The target was an N-acetylglutamate synthase from Gordonibacter sp., and the sequence used may represent a single domain. The binding site lay mainly on beta strands and extended into adjoining loops.

Target sequence: MDARTSFRYRQRGTVVWAEYDGGDIVQGHLLGTVDARGGLRFHYHHLNAQGEMRAGVCESTPCLLPDGRLRMEESWQWLTDDCSAGHSVIEEA

Starting nanobody (VHH) sequence: EVQLVESGGGLVQPGGSLTLSCAASGFTSGPYLMAWYRQAPGKKRELVAGIIGDVNTYYADSVKGRFTISRDNAKNSVYLQMNSLRAEDTAVYYCAAITFDTGGSRPFERYWGQGTLVTVSS

In silico complex, binder last:
């Protein structure tokens, strides 16, 4: 996802979901859970500008940095195309 | 709409104890992370303790063993039990919360309370 993708997150109890769009993404959705330690596990799918449907899974693990900012370490895998996998990091600005 | 209101600050002697409380309102669901920060005059605000989810706690080295963070998700409240207080714990203590908020390119929104003063002095 690039910086032009916009997410609309919601959470109810242990359930998290969002819609997203922007950049190469026409419309996307995710649905998942939050465990007792704040770990996230969600499935996502979207339609891109080329009309291709992409889907994947992600696990996110939180920690607090020494300066007090939140950091999420993500492990993701595509369920479409070449089924590639990878890691990414999201930190509070 | 979202508000964090701290309470429980005051004057206490070295070696004493205090319990800080923070009540959160205006959230649709409970916050993802709640934490306590403190700021002494002329110093940067620093993380004291945090809790992510229900059980995932963090403590600054300077307070480990003396302070305990806990939360009550039914009341959207977080607490800081401060024991064995020292003069260097004197600061304004701020409650903070992070939610999965909507409407932006970032998955997080951070909120701050107004602060409550803790003075540890003889």
């Amino acid at each position: 996802m690039d910086a032009r993708t916009s997410f609309r997150y919601r959470q109810r109890g242990t359930v998290v979901w969002a819609e997203y769009d922007g950049g190469d993404i026409v419309q996307g959705h995710l649905l998942g859970t939050v465990d007792a330690r704040g770990g996230l596990r969600f499935h996502y799918h979207h339609l891109n500008a080329q009309g291709e449907m992409r889907a994947g899974v992600c696990e996110s693990t939180p920690c607090l940095l020494p300066d007090g900012r939140l950091r999420m370490e993500e492990s993701w895998q595509w369920l479409t195309d070449d089924c590639s996998a990878g890691h990414s990091v999201i930190e509070e600005a | 709409e979202v508000q964090l209101v701290e309470s429980g600050g005051g004057l206490v002697q070295p070696g004493g104890s205090l319990t800080l409380s923070c009540a959160a309102s205006g959230f649709t669901s409970g916050p993802y992370l709640m934490a306590w920060y403190r700021q002494a005059p002329g110093k940067k605000r620093e993380l004291v303790a945090g809790i992510i989810g229900d059980v995932n706690t963090y403590y600054a080295d300077s307070v480990k063993g003396r302070f305990t963070i806990s939360r009550d998700n039914a009341k959207n409240s977080v607490y800081l039990q401060m024991n064995s207080l020292r003069a260097e714990d004197t600061a304004v203590y701020y409650c903070a919360a992070i939610t999965f908020d909507t409407g932006g390119s970032r998955p997080f929104e951070r909120y701050w309370g107004q602060g409550t003063l803790v003075t540890v002095s003889s």

All structures and outcomes were computed, and none was measured experimentally. Residues are numbered sequentially along each chain, not by an antibody scheme. Each step made one swap in the binder and was compared with the running best, initially the starting design.

## Step 1: Tyr58

The CDR2 swap p.Tyr58Phe left predicted affinity about the same. Phenylalanine kept the ring against target Cys63 and Leu64 but lacked the hydroxyl that had bonded to the backbone of target Pro62. That hydrogen bond appeared dispensable, although with no gain the running best kept Tyr58.

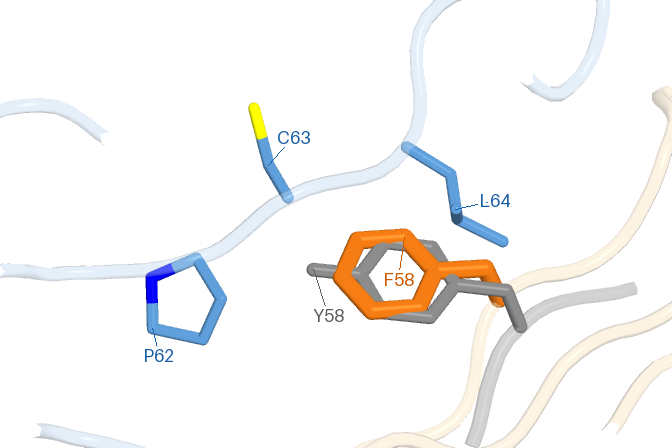
The p.Tyr58Phe swap, with the old side chain in gray, the new one in orange, and target Pro62, Cys63 and Leu64 in blue. Here and below, any dashes link polar atoms that lie close in one sampled model; the discussion ignores those that don't recur across predictions.

## Step 2: Ile52

With p.Ile52Asp in CDR2, predicted affinity fell sharply. Ile52 had rested against target Pro62 and Cys63, whereas the variant could not be placed reliably on the target. No new contacts could therefore be read, but burying a charge against this largely nonpolar patch was probably costly.

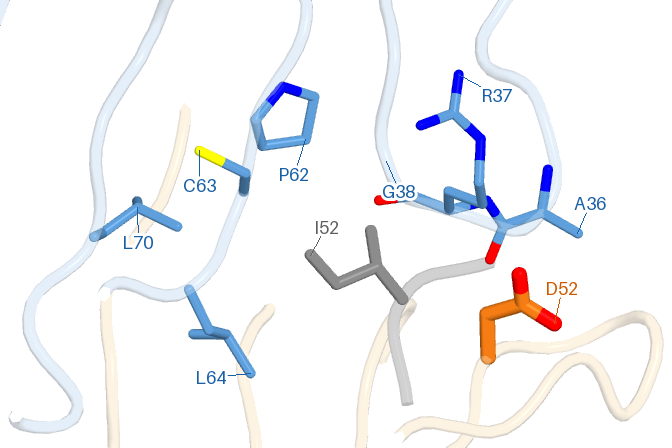
The p.Ile52Asp swap with target Ala36 to Gly38, Pro62 to Leu64, and Leu70.

## Step 3: Asp54

Reversing a CDR2 charge with p.Asp54Arg made little difference to the prediction. Both residues touched target Ala36 and formed a backbone-to-backbone hydrogen bond with it. Such a bond needs no particular side chain, which may explain the tolerance.

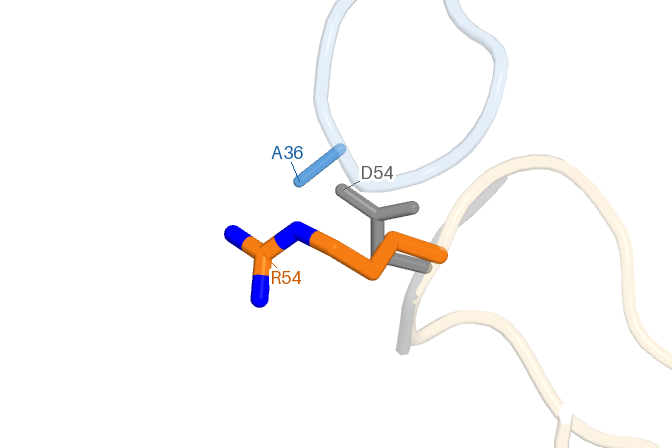
The p.Asp54Arg swap beside target Ala36.

## Step 4: Leu33

The CDR1 variant p.Leu33Phe came out roughly level with the running best. The larger ring preserved the contact with target Leu64. Elsewhere, gains and losses may have cancelled: binder Ile52 reached target Leu64 and binder Phe108 reached target Ile90, while binder Tyr37, Leu47 and Tyr58 each lost some packing.

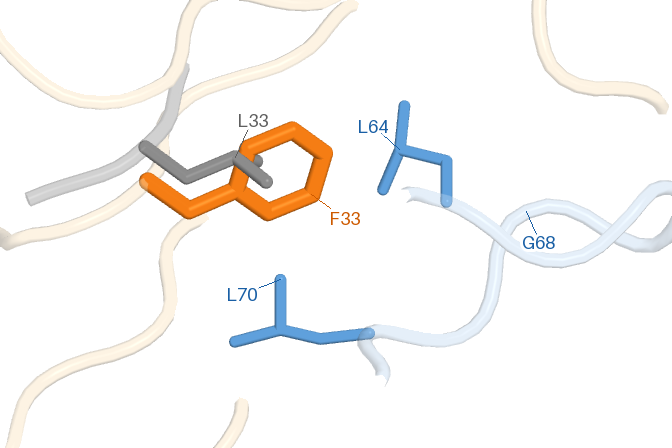
The p.Leu33Phe swap with target Leu64, Gly68 and Leu70.

## Step 5: Ile52

The swap p.Ile52Thr gave a much poorer predicted binder. Threonine still touched target Pro62 and added a hydrogen bond to the backbone of target Arg37, but lost target Cys63. Binder Val55, Asn56 and Phe100 also gave up contacts. The new polar bond apparently could not replace the packing of the larger, nonpolar isoleucine.

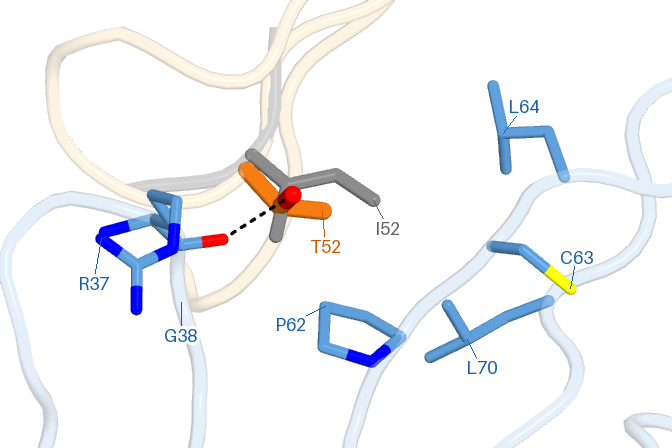
The p.Ile52Thr swap near target Arg37, Pro62 and Cys63.

## Step 6: Arg106

In CDR3, p.Arg106Phe came out ahead in the prediction and became the running best. Arginine had only grazed the target's C-terminal residues, whereas phenylalanine lay against target Leu70, Ile90, Glu91 and Glu92. Binder Gly103 also gained a backbone hydrogen bond with target Phe7, while binder Thr102 lost contact with target Arg10.

Although the glutamates might seem to invite a positive charge, arginine had formed no salt bridge with them. The ring probably did better by covering nonpolar surface, which can include the carbon chains of glutamates.

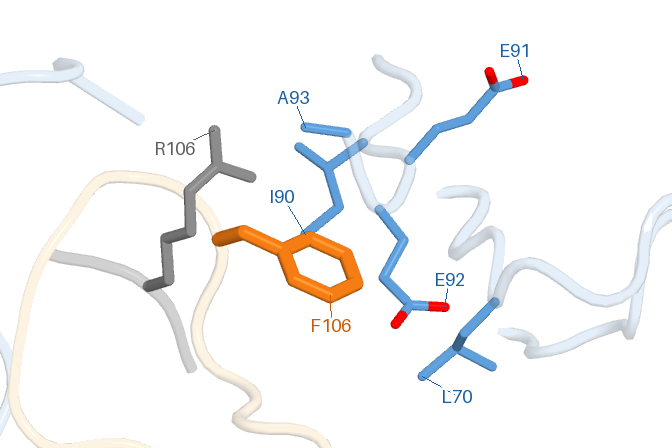
The p.Arg106Phe swap with target Leu70, Ile90, Glu91 and Glu92.

## Step 7: Arg110

Predicted affinity fell steeply when p.Arg110Asn was made in CDR3 of the design carrying Phe106. Arginine had formed both a salt bridge with target Glu92 and a hydrogen bond to the backbone of target Gly68. The shorter, neutral asparagine managed only a hydrogen bond to Glu92, and binder Tyr58 lost its contacts with target Pro62 and Cys63. Reach and charge both plausibly mattered, though this swap did not separate them.

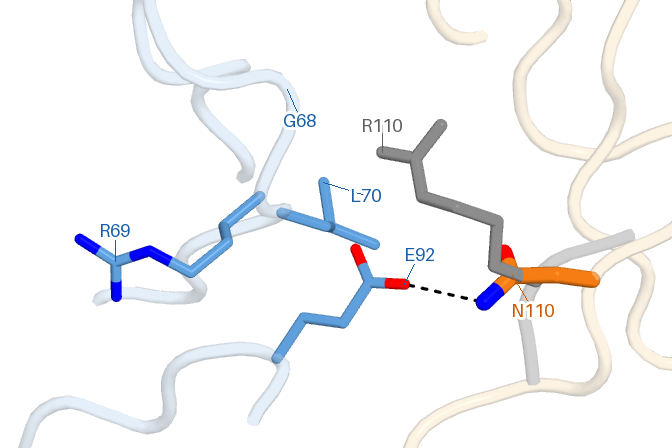
The p.Arg110Asn swap with target Gly68, Arg69, Leu70 and Glu92.

## Step 8: Gly53

The CDR2 swap p.Gly53Ile was expected to hurt binding severely. Glycine had made only marginal contact with target Ala36 and Gly38, and isoleucine packed against both as well as target Val34. However, hydrogen bonds were lost from binder Asn56 to target Arg37 and from binder Gly103 to target Phe7. A branched side chain may have disturbed a loop that relied on glycine's small size or backbone freedom.

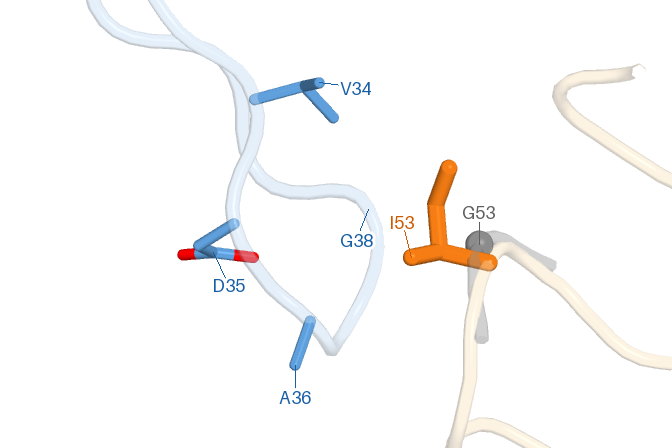
The p.Gly53Ile swap beside target Val34, Asp35, Ala36 and Gly38.

## Step 9: Tyr32

Predicted binding was essentially unchanged by p.Tyr32Phe in CDR1. The hydrogen bond to the backbone of target Gly38 disappeared, but the ring stayed among target Val34, Gly38, Pro62, Leu70 and Met72. Binder Gly104 also gained a backbone bond with target Phe7. Filling the nonpolar pocket seemed to matter more than the hydroxyl.

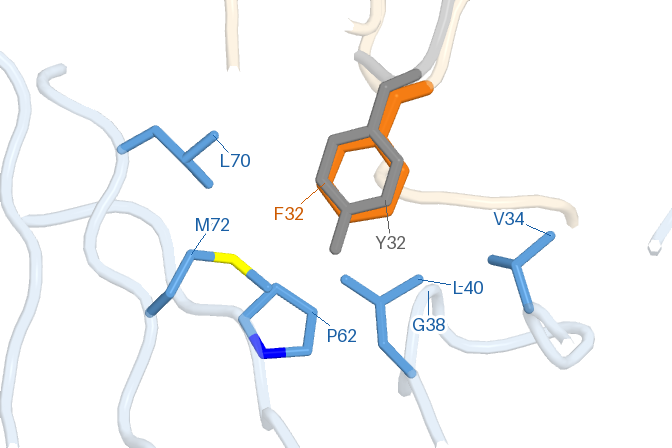
The p.Tyr32Phe swap among target Val34, Gly38, Pro62, Leu70 and Met72.

## Step 10: Phe100

The CDR3 swap p.Phe100His was expected neither to help nor to hurt. Histidine retained target Gln11, Val16 and Leu40, lost target Tyr9, and bonded to Gln11 through its backbone. Other changes included a new salt bridge from binder Asp101 to target Arg10 and reduced packing by binder Ile52 and Phe106. Polar gains may have offset the losses.

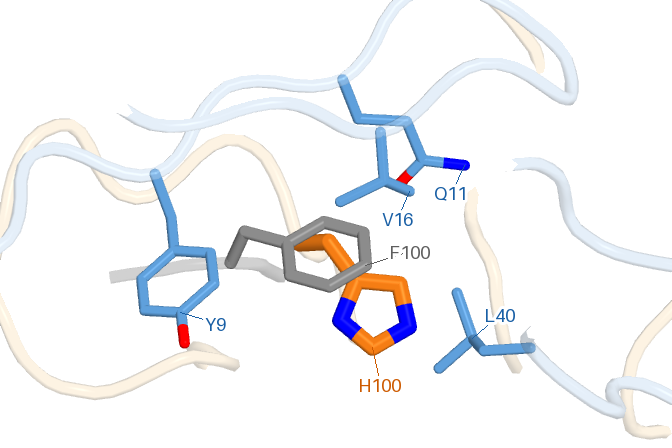
The p.Phe100His swap with target Tyr9, Gln11, Val16 and Leu40.

## Step 11: Ser29

Introducing p.Ser29Trp into CDR1 produced a comparable predicted binder. Serine had touched target Gln11, and tryptophan extended the contact to target Arg12. Extra bulk against these polar residues apparently offered little.

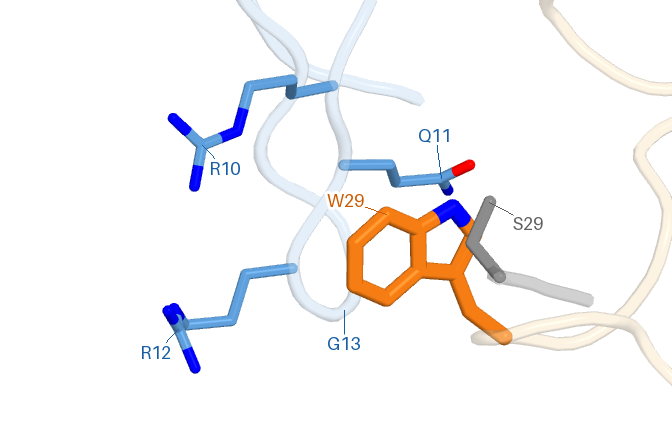
The p.Ser29Trp swap alongside target Arg10 to Gly13.

## Step 12: Asn56

After p.Asn56Glu in CDR2, predicted affinity held about steady. Asparagine had hydrogen-bonded to both the backbone and side chain of target Arg37. Glutamate stayed against that residue and replaced those bonds with a salt bridge, seemingly an even exchange.

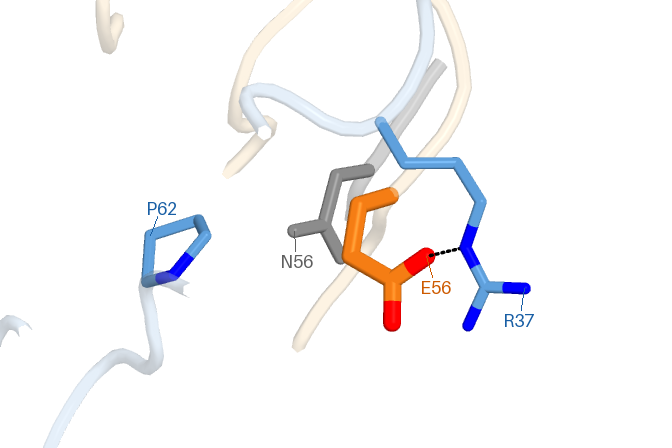
The p.Asn56Glu swap with target Arg37 and Pro62.

## Step 13: Asp101

The CDR3 variant p.Asp101Ile roughly matched the running best in the prediction. Aspartate had scarcely reached target Phe7 and Tyr9, while isoleucine formed a backbone-to-backbone hydrogen bond with Tyr9. The added bond brought no evident benefit, and the swap was not carried forward.

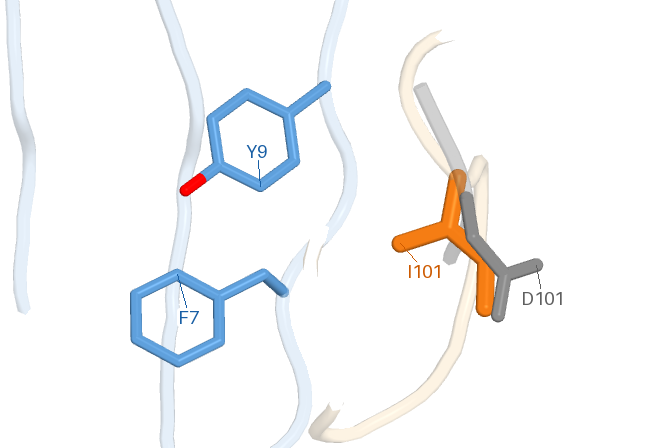
The p.Asp101Ile swap near target Phe7 and Tyr9.

## Step 14: Asp54

The prediction hardly moved with p.Asp54Trp in CDR2. Tryptophan kept the backbone bond with target Ala36 and added packing against it. Acidic, basic and aromatic residues had now performed alike here, consistent with a position that worked mainly through its backbone.

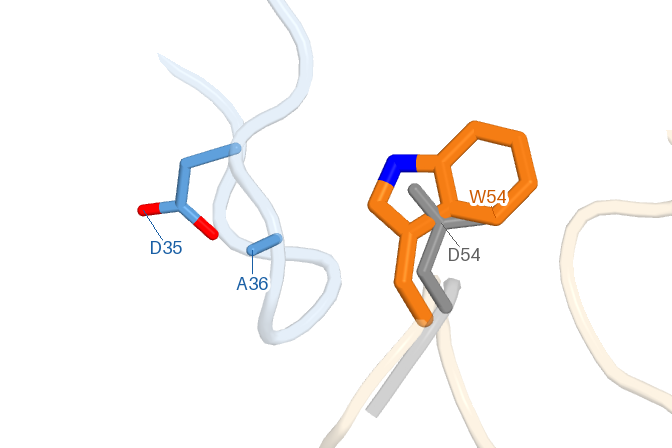
The p.Asp54Trp swap beside target Asp35 and Ala36.

## Step 15: Phe108

The design with p.Phe108Ile in CDR3 came out far behind in the prediction. Phenylalanine had pressed against target Leu70 and Met72, whereas isoleucine lost both and merely brushed target Glu92. Nonpolar character alone was apparently insufficient, and the patch probably required the ring's length and broad face.

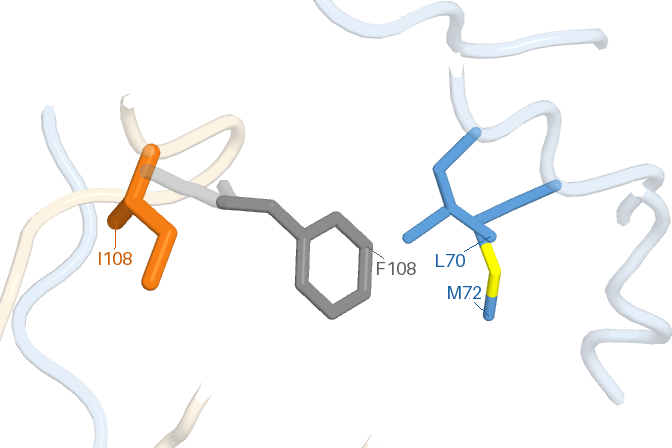
The p.Phe108Ile swap with target Leu70 and Met72.

## Step 16: Ile52

Repeated on the design carrying Phe106, p.Ile52Thr gave a poorer predicted binder, though by a smaller margin than in step 5. Threonine again kept target Pro62, lost target Cys63 and bonded to the backbone of target Arg37. This time no contacts were lost elsewhere, which may explain the milder penalty and suggested a cost at position 52 itself.

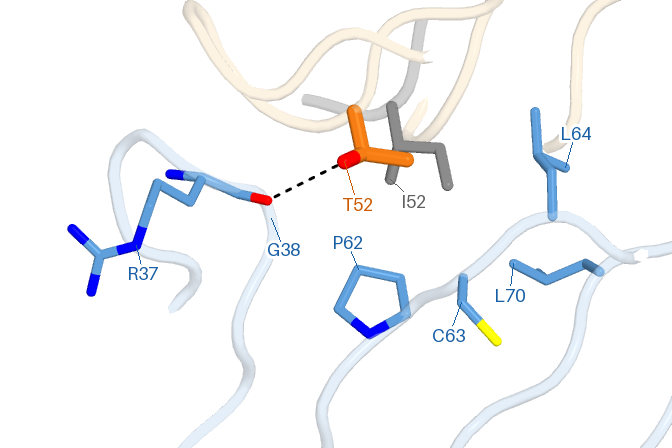
The p.Ile52Thr swap with target Arg37, Gly38, Pro62 and Cys63.

## Step 17: Asp101

With p.Asp101Ser in CDR3, predicted affinity rose, and the swap was kept. Where aspartate had made little contact, serine formed a backbone-to-backbone hydrogen bond with target Tyr9. Binder Gly104 also gained bonds from its backbone to target Ser6 and Phe7.

The Tyr9 bond alone was an unlikely explanation, because isoleucine had made it without benefit, and the Phe7 bond had likewise brought no net gain in step 9. A small, uncharged residue may have let this whole stretch of CDR3 settle along the target strand.

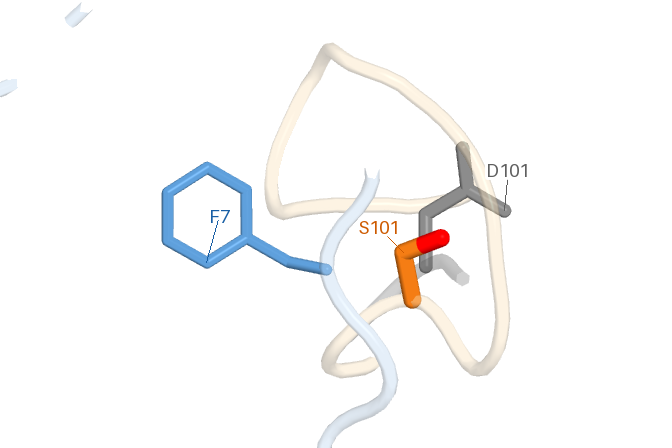
The p.Asp101Ser swap with target Phe7.

## Final design

The best design overall carried p.Asp101Ser + p.Arg106Phe and was a far better predicted binder than the start, with a confidently modelled interface.

Final sequence: EVQLVESGGGLVQPGGSLTLSCAASGFTSGPYLMAWYRQAPGKKRELVAGIIGDVNTYYADSVKGRFTISRDNAKNSVYLQMNSLRAEDTAVYYCAAITFSTGGSFPFERYWGQGTLVTVSS

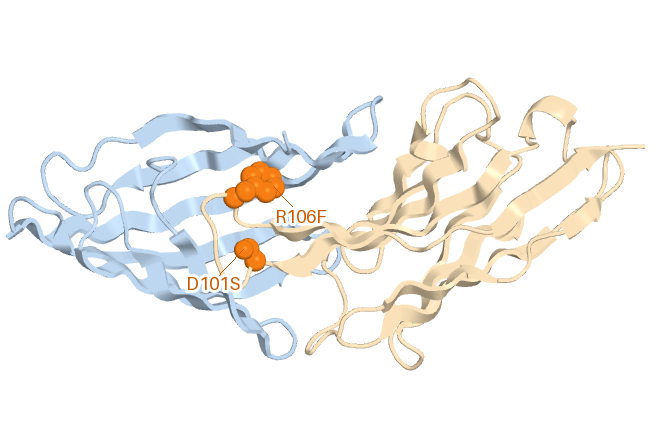
The final complex, with the target in pale blue, the binder in pale orange, and the side chains changed by p.Asp101Ser + p.Arg106Phe as orange spheres.

## What the predictions favored

The predictions favored well-fitted nonpolar side chains over the target surface formed by Pro62, Cys63, Leu70, Met72 and Ile90. On the binder, this meant isoleucine at 52 and phenylalanine at 106 and 108, with either tyrosine or phenylalanine at 32. They also favored a long, positive residue at binder position 110 to reach target Gly68 and Glu92, glycine at binder position 53, and a small serine at 101, where the CDR3 backbone paired with target Phe7 and Tyr9.

Binder positions 29, 33, 54, 56, 58 and 100 tolerated the swaps tried but gained nothing from them. The changes to avoid were polar or charged residues at 52, bulk at 53, loss of the ring at 108, and a short, neutral side chain at 110.